The surface covered by this 75-residue minibinder was a patch of strand and loop on L-2,4-diaminobutyric acid acetyltransferase from Actinomycetes, with prolines and other nonpolar side chains beside a group of charged ones. None of these binders was made or tested, so all structures and outcomes are computed.

Target sequence: MLPFNEVPHAPVRDTTTIRPPAASHGADMWRVARDSDELDLNSSYKYMLFARDFARTCRVAVVGDRVVAFVLGYRRPEAPERLFVWQIAVDEDHRGAGLAGRLLDDLVTVGDTESPVVFVETTITDDNTASQRLFAAFAERRSAPNEVSDLFDGPDFPDRHDAERLHRIGPIPSPVRG

Starting binder: MSALERARERLAGFDPSGMPPEQQRAAEALIDAISRYDEDPAVRAFARALLRYFEREGDPDTAAFFRSIIEDLDR

In silico complex, binder last:
């Protein structure tokens, strides 16, 4: 077994657990977001509400007792087959191991089997090439189209904010091999 | 003739190529899910989610066509 703190390209056994957040994980998700290169750190209150109220559409990656990554999302109320991914963050020390992709995969496949996710949507700024690559790779793994369109232009924001482009991935084929 | 075989015959005349692009892809995915309807409850759930998508976003005739097929499969 390789030590957890090494950075090799060889496959390692990992002890990472991916699960819906517990309510107490909101503060931890805020810390992960604060410590990342995320441009849109929100108040800790928002992460605490997501952990409490939207746990089924969120995931955390936990090593030991420590949250090291998360994805936050929600089903669009008027179109619940569309899962909107609001934010993903991975601690610097855990990047390069595919955790963000694993979080997305878990969220889509381990979620509510009676109400499957058919479309994944997110917004990404033009300078966020890491997120663009993440969602493009997700779409490719799911054999799903990834369509990009305008959603919120910079001037639409009342504060200083880059345009957010909509990435719409889907339909995501049934999880049964076919 | 099985319900699946009847469904496939009814789908043979359906042409999604004139639809808006997202709806066309959704229709193709729904046709595929219907052809595999008996394989797994997950495939049935996926087909029903796409039906609800068409009931919300598609034209009424398309939604009714797919609903009719799925109702026959569900008995």
């Amino acid at each position: 077994m390789l030590p957890f703190n090494e950075v090799p390209h060889a496959p390692v056994r990992d002890t990472t657990t991916i699960r819906p957040p517990a309510a107490s994980h909101g503060a931890d998700m805020w810390r992960v977001a604060r410590d990342s290169d995320e441009l849109d750190l929100n108040s800790s209150y928002k992460y605490m509400l997501f952990a409490r109220d939207f746990a089924r559409t969120c995931r955390v990656a936990v090593v030991g007792d420590r949250v090291v990554a998360f994805v936050l999302g929600y089903r669009r109320p008027e179109a619940p087959e569309r899962l909107f991914v609001w934010q993903i963050a991975v601690d610097e020390d855990h990047r390069g191991a595919g955790l963000a992709g694993r979080l997305l995969d878990d969220l889509v496949t381990v979620g509510d089997t009676e109400s499957p996710v058919v479309f994944v949507e997110t917004t990404i700024t033009d300078d966020n090439t890491a997120s663009q690559r993440l969602f493009a790779a997700f779409a490719e793994r799911r054999s799903a189209p990834n369509e990009v369109s305008d959603l919120f232009d910079g001037p639409d924001f009342p504060d200083r904010h880059d345009a957010e482009r909509l990435h719409r991935i889907g339909p995501i084929p049934s999880p049964v091999r076919g | 003739m099985s319900a699946l075989e009847r469904a496939r015959e009814r789908l043979a005349g359906f042409d999604p190529s004139g639809m808006p692009p997202e709806q066309q892809r959704a229709a193709e995915a729904l046709i595929d899910a219907i052809s595999r309807y008996d394989e797994d409850p997950a495939v049935r759930a996926f087909a029903r989610a796409l039906l609800r998508y068409f009931e919300r976003e598609g034209d009424p005739d398309t939604a009714a066509f797919f609903r009719s097929i799925i109702e026959d499969l569900d008995r």

Below, residues numbered up to 75 belong to the binder, and higher numbers to the target. Initially, the binder's second helix lay against Pro171, with Glu22 and Arg25 forming salt bridges. Its third helix placed Phe46, Leu50 and Tyr53 on nonpolar target residues, and Arg56 and Glu57 opposite Glu81 and Arg82.

The model estimated that Arg25→Ala/Ala29→Leu/Tyr37→Ser/Glu57→Asp boosted binding. Ala25 gave up the salt bridge to the target's Glu147 but still touched Pro145 and Pro171, while the longer Leu29 reached Pro173 as well as Pro171. Asp57 kept the salt bridge to Arg82 without sitting close to the like-charged Glu81, and position 37 stayed off the interface. Better coverage of the proline rings may have helped, though no replacement was isolated. This became the best design so far.

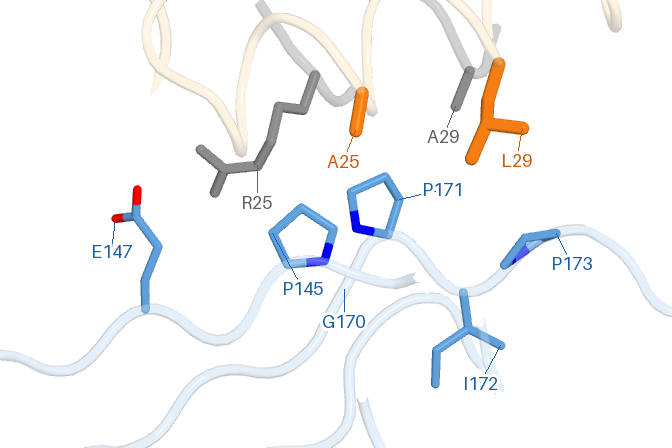
Arg25→Ala and Ala29→Leu near Pro145, Glu147, Pro171 and Pro173, with old side chains gray, new ones orange and target residues blue. Only one of the repeated predictions is pictured each time, with dashes for its possible hydrogen bonds; the discussion ignores those that don't recur across predictions.

With Ala26→Tyr/Arg36→Lys/Leu50→Phe introduced, predicted affinity fell sharply, and the variant was dropped. No reliable binding arrangement emerged. Ala26 had rested on the target's Pro171 and Leu50 on Val118 and Pro171, whereas Arg36 only grazed Gly178. The added aromatic rings may have crowded a closely fitted area.

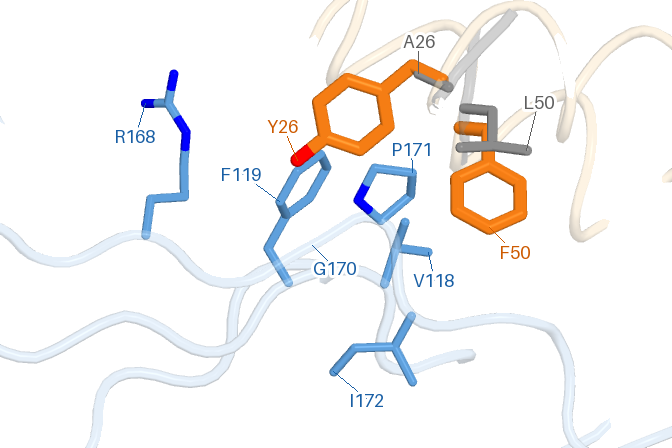
Leu50→Phe and Ala26→Tyr near the target's Val118 and Pro171, overlaid on the earlier design's pose.

As a variant of the best design so far, Asp15→Asn/Leu29→Ile/Phe46→Asn was predicted to be a far weaker binder and could not be placed with confidence. Asp15 had no lasting contact, but Phe46 had covered the target's Val118, Pro173 and Ser174. A small polar amide would be a poor substitute for that ring, and isoleucine may also have fitted the prolines differently from Leu29.

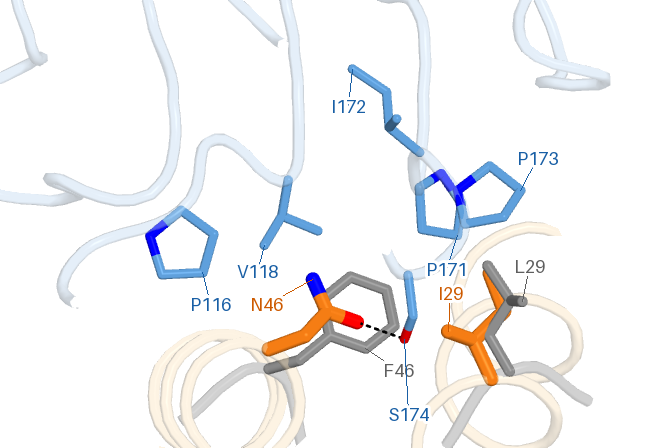
Phe46→Asn and Leu29→Ile beside the target's Val118, Pro171, Pro173 and Ser174.

For Arg36→Tyr/Arg56→His/Asp57→His, the computed consequence was much worse binding. His56 retained a hydrogen bond to the backbone of the target's Glu78 but lost arginine's salt bridge to Glu81 and its contact with Ala79. His57 touched and hydrogen-bonded to Arg82 in place of a salt bridge, and Tyr36 made no steady contact. Histidine is mostly neutral, so the lost charge pairing was a likely cause. The design stayed as it was.

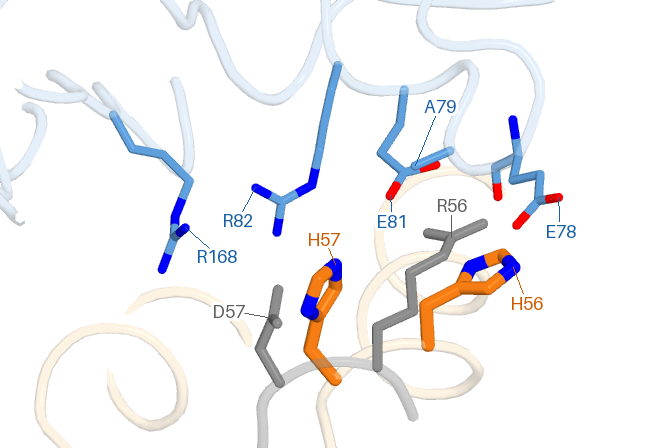
Arg56→His and Asp57→His facing the target's Glu78, Glu81 and Arg82.

If the binder acquired Glu22→His/Tyr53→Arg/Asp57→Trp, the complex was expected to be far less stable. The model found no convincing arrangement, leaving only the old contacts as a guide. Glu22 and Asp57 had paired with the target's Arg168 and Arg82, and Tyr53 had lain against Phe119. Removing both acids and adding a positive charge probably suited this arginine-bearing surface badly.

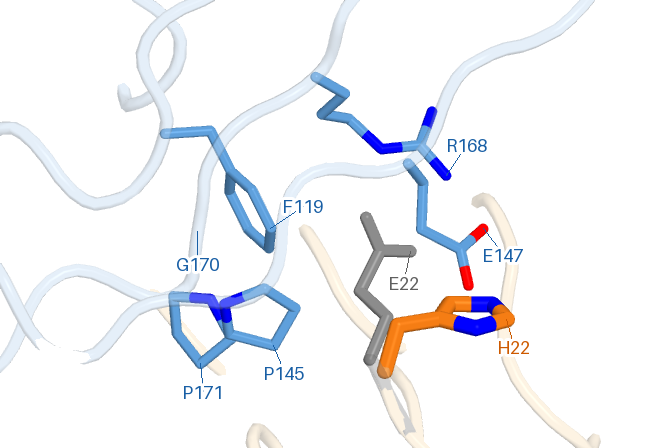
Glu22→His near the target's Phe119, Glu147 and Arg168, overlaid on the earlier design's pose.

In simulations, the Ala26→Tyr/Ala42→His/Phe46→Met/Ala49→Gly variant bound much less favorably than the best design so far, with no dependable placement. The three alanines had touched the target's Pro171, Thr113 and Val176, and Glu81, respectively. Tyrosine again added bulk at 26, methionine removed the flat ring at 46, and glycine could have loosened the third helix. Any of these might have been responsible.

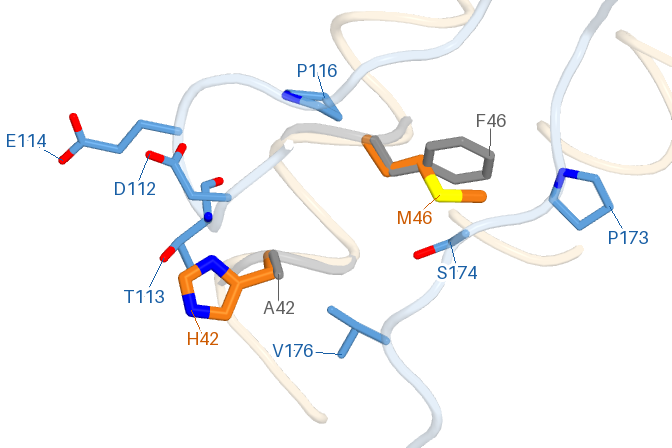
Phe46→Met and Ala42→His near the target's Thr113, Pro173 and Val176, overlaid on the earlier design's pose.

The model estimated that Met19→Leu/Phe46→Tyr/Leu50→Val strengthened binding. Tyr46 kept the contacts with the target's Pro173 and Ser174, exchanged Val118 for Pro116, and added a hydrogen bond to the backbone of Ile172. The smaller Val50 still touched Val118 but no longer Pro171, and position 19 stayed clear of the target. A ring that could both cover prolines and donate a hydrogen bond was a plausible source of the gain, although Val50 may have contributed. All three replacements were carried forward.

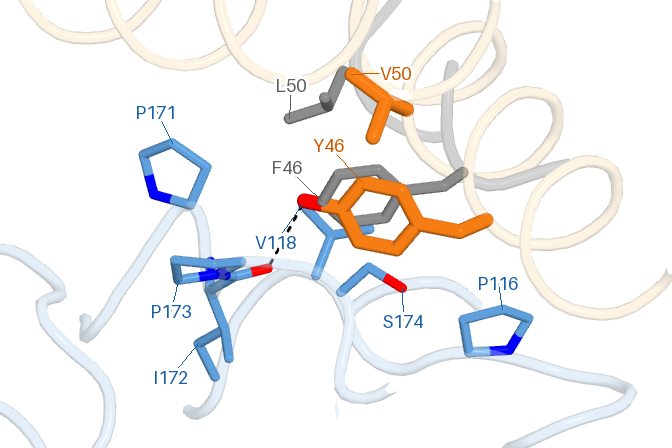
Phe46→Tyr and Leu50→Val among the target's Pro116, Val118, Ile172 and Pro173.

With Ala25→Val/Arg36→Lys/Ala42→Leu/Tyr46→Leu introduced, computed affinity dropped steeply. Leu46 held only the target's Pro116, losing Pro173, Ser174 and the Ile172 hydrogen bond. Leu42 merely brushed its surroundings where alanine had rested on Thr113, Lys36 lost Gly178, and the binder's Asp40 and Val43 came away from Val176. Val25 added Pro145, but overall the binder seemed to have loosened its hold on the loop running from Pro171 to Gly178. The variant was discarded.

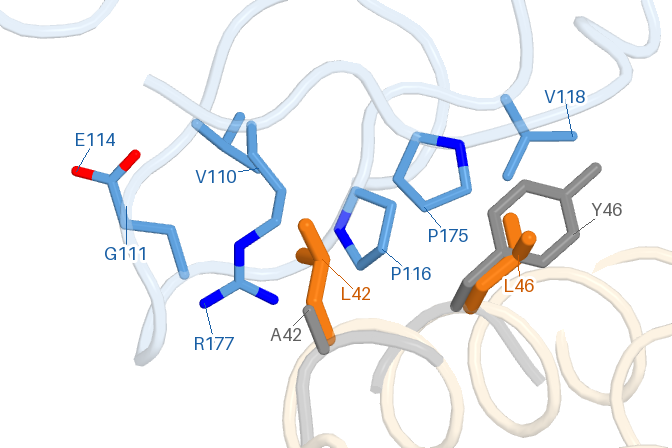
Tyr46→Leu and Ala42→Leu near the target's Glu114, Pro116 and Val118.

Compared with the best design so far, Glu39→Asp/Tyr46→Asn/Arg52→Tyr/Asp57→Ser was predicted to bind far more weakly, and its position on the target was uncertain. Glu39 and Arg52 had made little or no contact. The likelier causes were losing the ring at 46 and losing the charge that paired Asp57 with the target's Arg82.

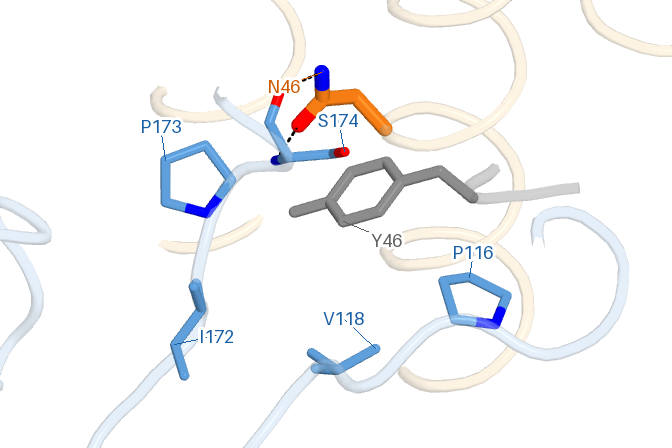
Tyr46→Asn beside the target's Pro116, Ile172, Pro173 and Ser174.

For Phe14→Tyr/Glu39→Asp/Thr62→Val, the prediction was that binding held about level. None of these positions touched the target steadily before or after, though the binder's Asp40 lost its contact with Val176. The variant was not adopted, but it suggested that Asp39 had not caused the previous decline.

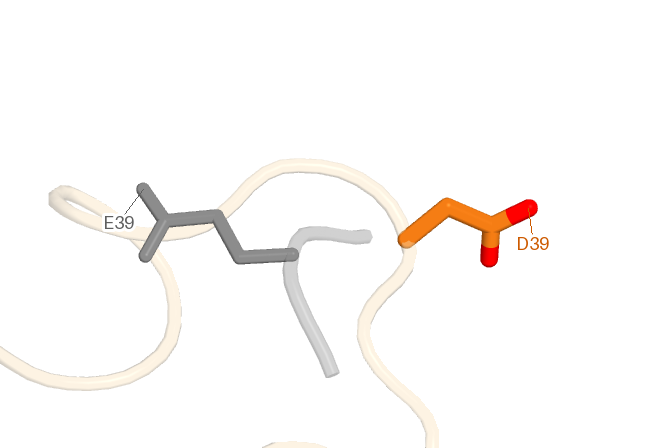
Glu39→Asp, with the old binder overlaid on the new pose and no target residue near enough to draw.

Assuming the binder acquired Ala25→Arg/Ala42→Arg/Tyr46→Trp, the complex was expected to be about as stable as before. Trp46 preserved tyrosine's contacts, including the hydrogen bond to the target's Ile172, and also reached Pro175. Like tyrosine, tryptophan combines a flat ring with a hydrogen-bond donor. Arg25 added Pro145 and a hydrogen bond to the Ser143 backbone, while Arg42 traded Thr113 for Val176. The extra contacts brought no net gain, so Tyr46 and both alanines stayed.

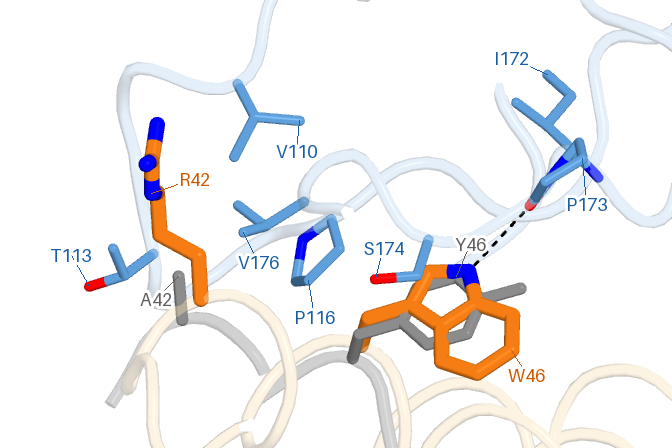
Tyr46→Trp and Ala42→Arg near the target's Pro116, Ile172, Pro173 and Val176.

In simulations, Ala42→Thr/Tyr46→Asp/Ala49→Phe bound far less favorably and yielded no trustworthy complex. Aspartate put a charge where a ring had covered the target's Pro116 and Pro173, and it could not ordinarily donate the hydrogen bond to Ile172. Phenylalanine may also have been too large where Ala49 had skimmed Glu81, Pro116 and Val118, and Thr42 changed the side chain facing Thr113.

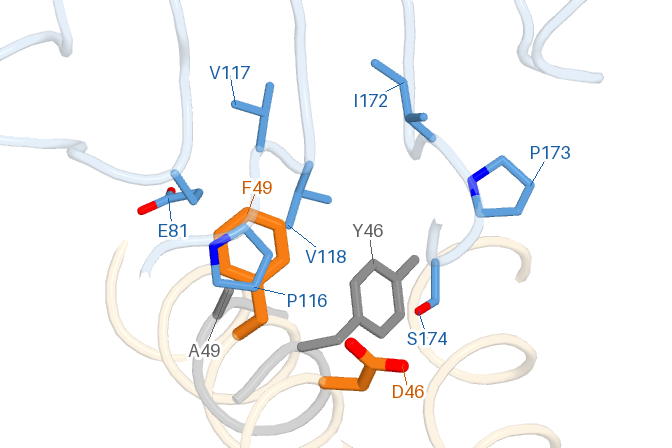
Tyr46→Asp and Ala49→Phe near the target's Glu81, Pro116, Val118 and Pro173, overlaid on the earlier design's pose.

The model estimated that Glu22→Met/Ala45→Pro/Asp57→Glu left binding essentially unchanged. Met22 gave up the salt bridge to the target's Arg168 and instead lay against Phe119, Glu147, Arg168 and Gly170. The longer Glu57 paired with both Arg82 and Arg168. Pro45 kept Glu114 but lost Pro116, and the binder's contacts with Val176 disappeared. Gains and losses may have cancelled, and the variant was not kept.

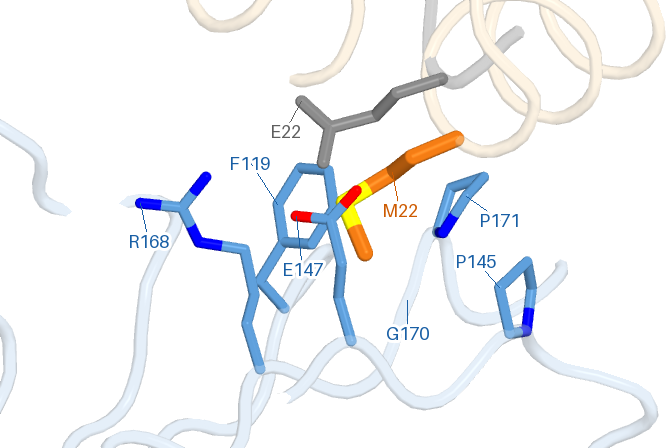
Glu22→Met among the target's Phe119, Glu147, Arg168 and Gly170.

With Glu39→Leu/Tyr53→Arg/Arg56→Ile introduced, predicted affinity fell a long way, and no credible bound structure was found. Glu39 had been off the interface, but Tyr53 had lain against the target's Glu81 and Phe119. Arg56 had supplied a salt bridge to Glu81 and a hydrogen bond to the Glu78 backbone, neither of which an isoleucine side chain can make. Either interface replacement could have explained the decline.

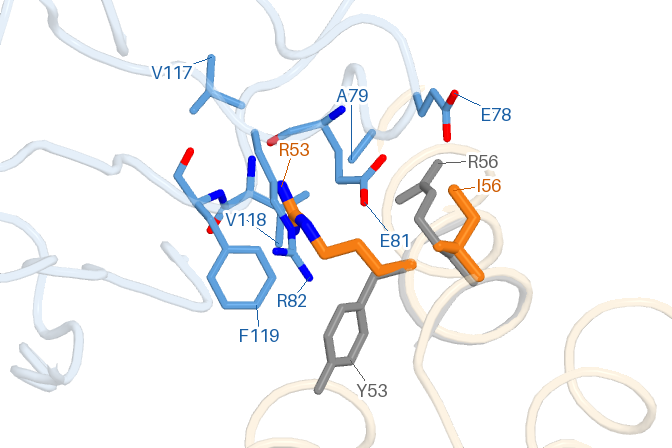
Tyr53→Arg and Arg56→Ile near the target's Glu78, Glu81 and Phe119, overlaid on the earlier design's pose.

As a variant of the best design so far, Asp38→Gly/Asp57→Glu/Asp59→Glu was predicted to be a stronger binder. Asp57 had paired with the target's Arg82 and, by this stage, sat near the like-charged Glu81. Glu57 avoided Glu81 and bridged both Arg82 and Arg168, while loop positions 38 and 59 made no steady contact. That pairing plausibly helped, but it had also appeared alongside Met22 and Pro45 without a net gain, so the credit remained uncertain. These replacements were kept.

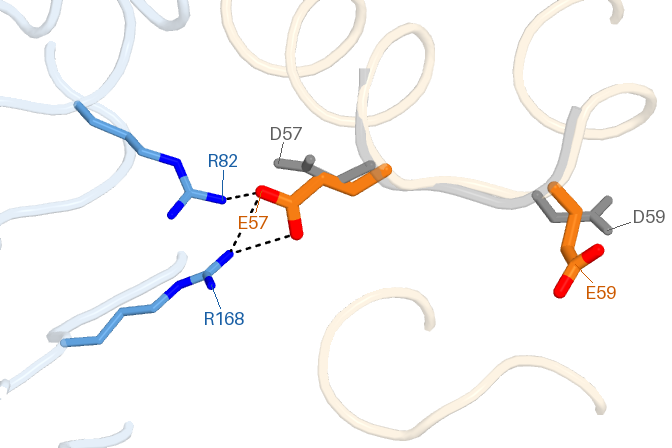
Asp57→Glu and Asp59→Glu with the target's Arg82 and Arg168.

That variant was the overall best, with a confidently modelled interface and far better predicted binding than the start. It carried Met19→Leu/Arg25→Ala/Ala29→Leu/Tyr37→Ser/Asp38→Gly/Phe46→Tyr/Leu50→Val/Asp59→Glu, with position 57 back at its original glutamate.

Final binder: MSALERARERLAGFDPSGLPPEQQAAAELLIDAISRSGEDPAVRAYARAVLRYFEREGEPDTAAFFRSIIEDLDR

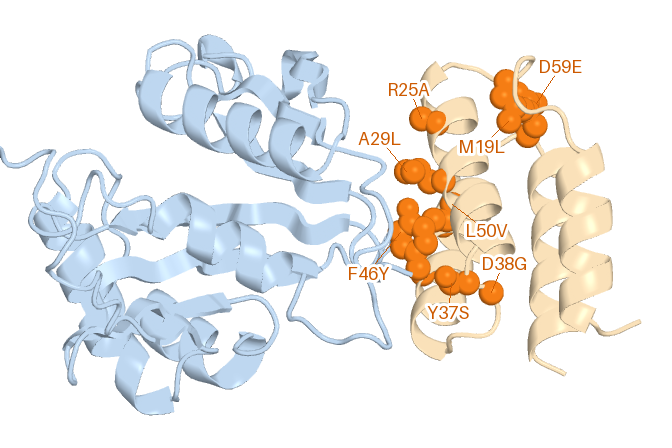
The whole final complex, with the target pale blue, the binder pale orange and side chains that differ from the start as orange spheres.

For this target, the predictions favored an aromatic residue at binder position 46, covering Pro116 and Pro173 and ideally hydrogen-bonding to the Ile172 backbone. Tyrosine and tryptophan both did this, whereas Asn, Asp, Met and Leu appeared only in variants predicted to be much weaker. Around it, they favored Leu29 on Pro171 and Pro173, a small Ala26 on Pro171, a compact Val50 on Val118, and Tyr53 on Phe119. At the charged edge, they favored Arg56 opposite Glu81 and an acid at 57, preferably a glutamate reaching both Arg82 and Arg168. Positions 22, 25 and 42 appeared more forgiving. The changes to avoid were large rings at 26, 49 or 50, arginine at 53, and loss of the charges at 56 and 57, though all were inferred from replacements made in combination.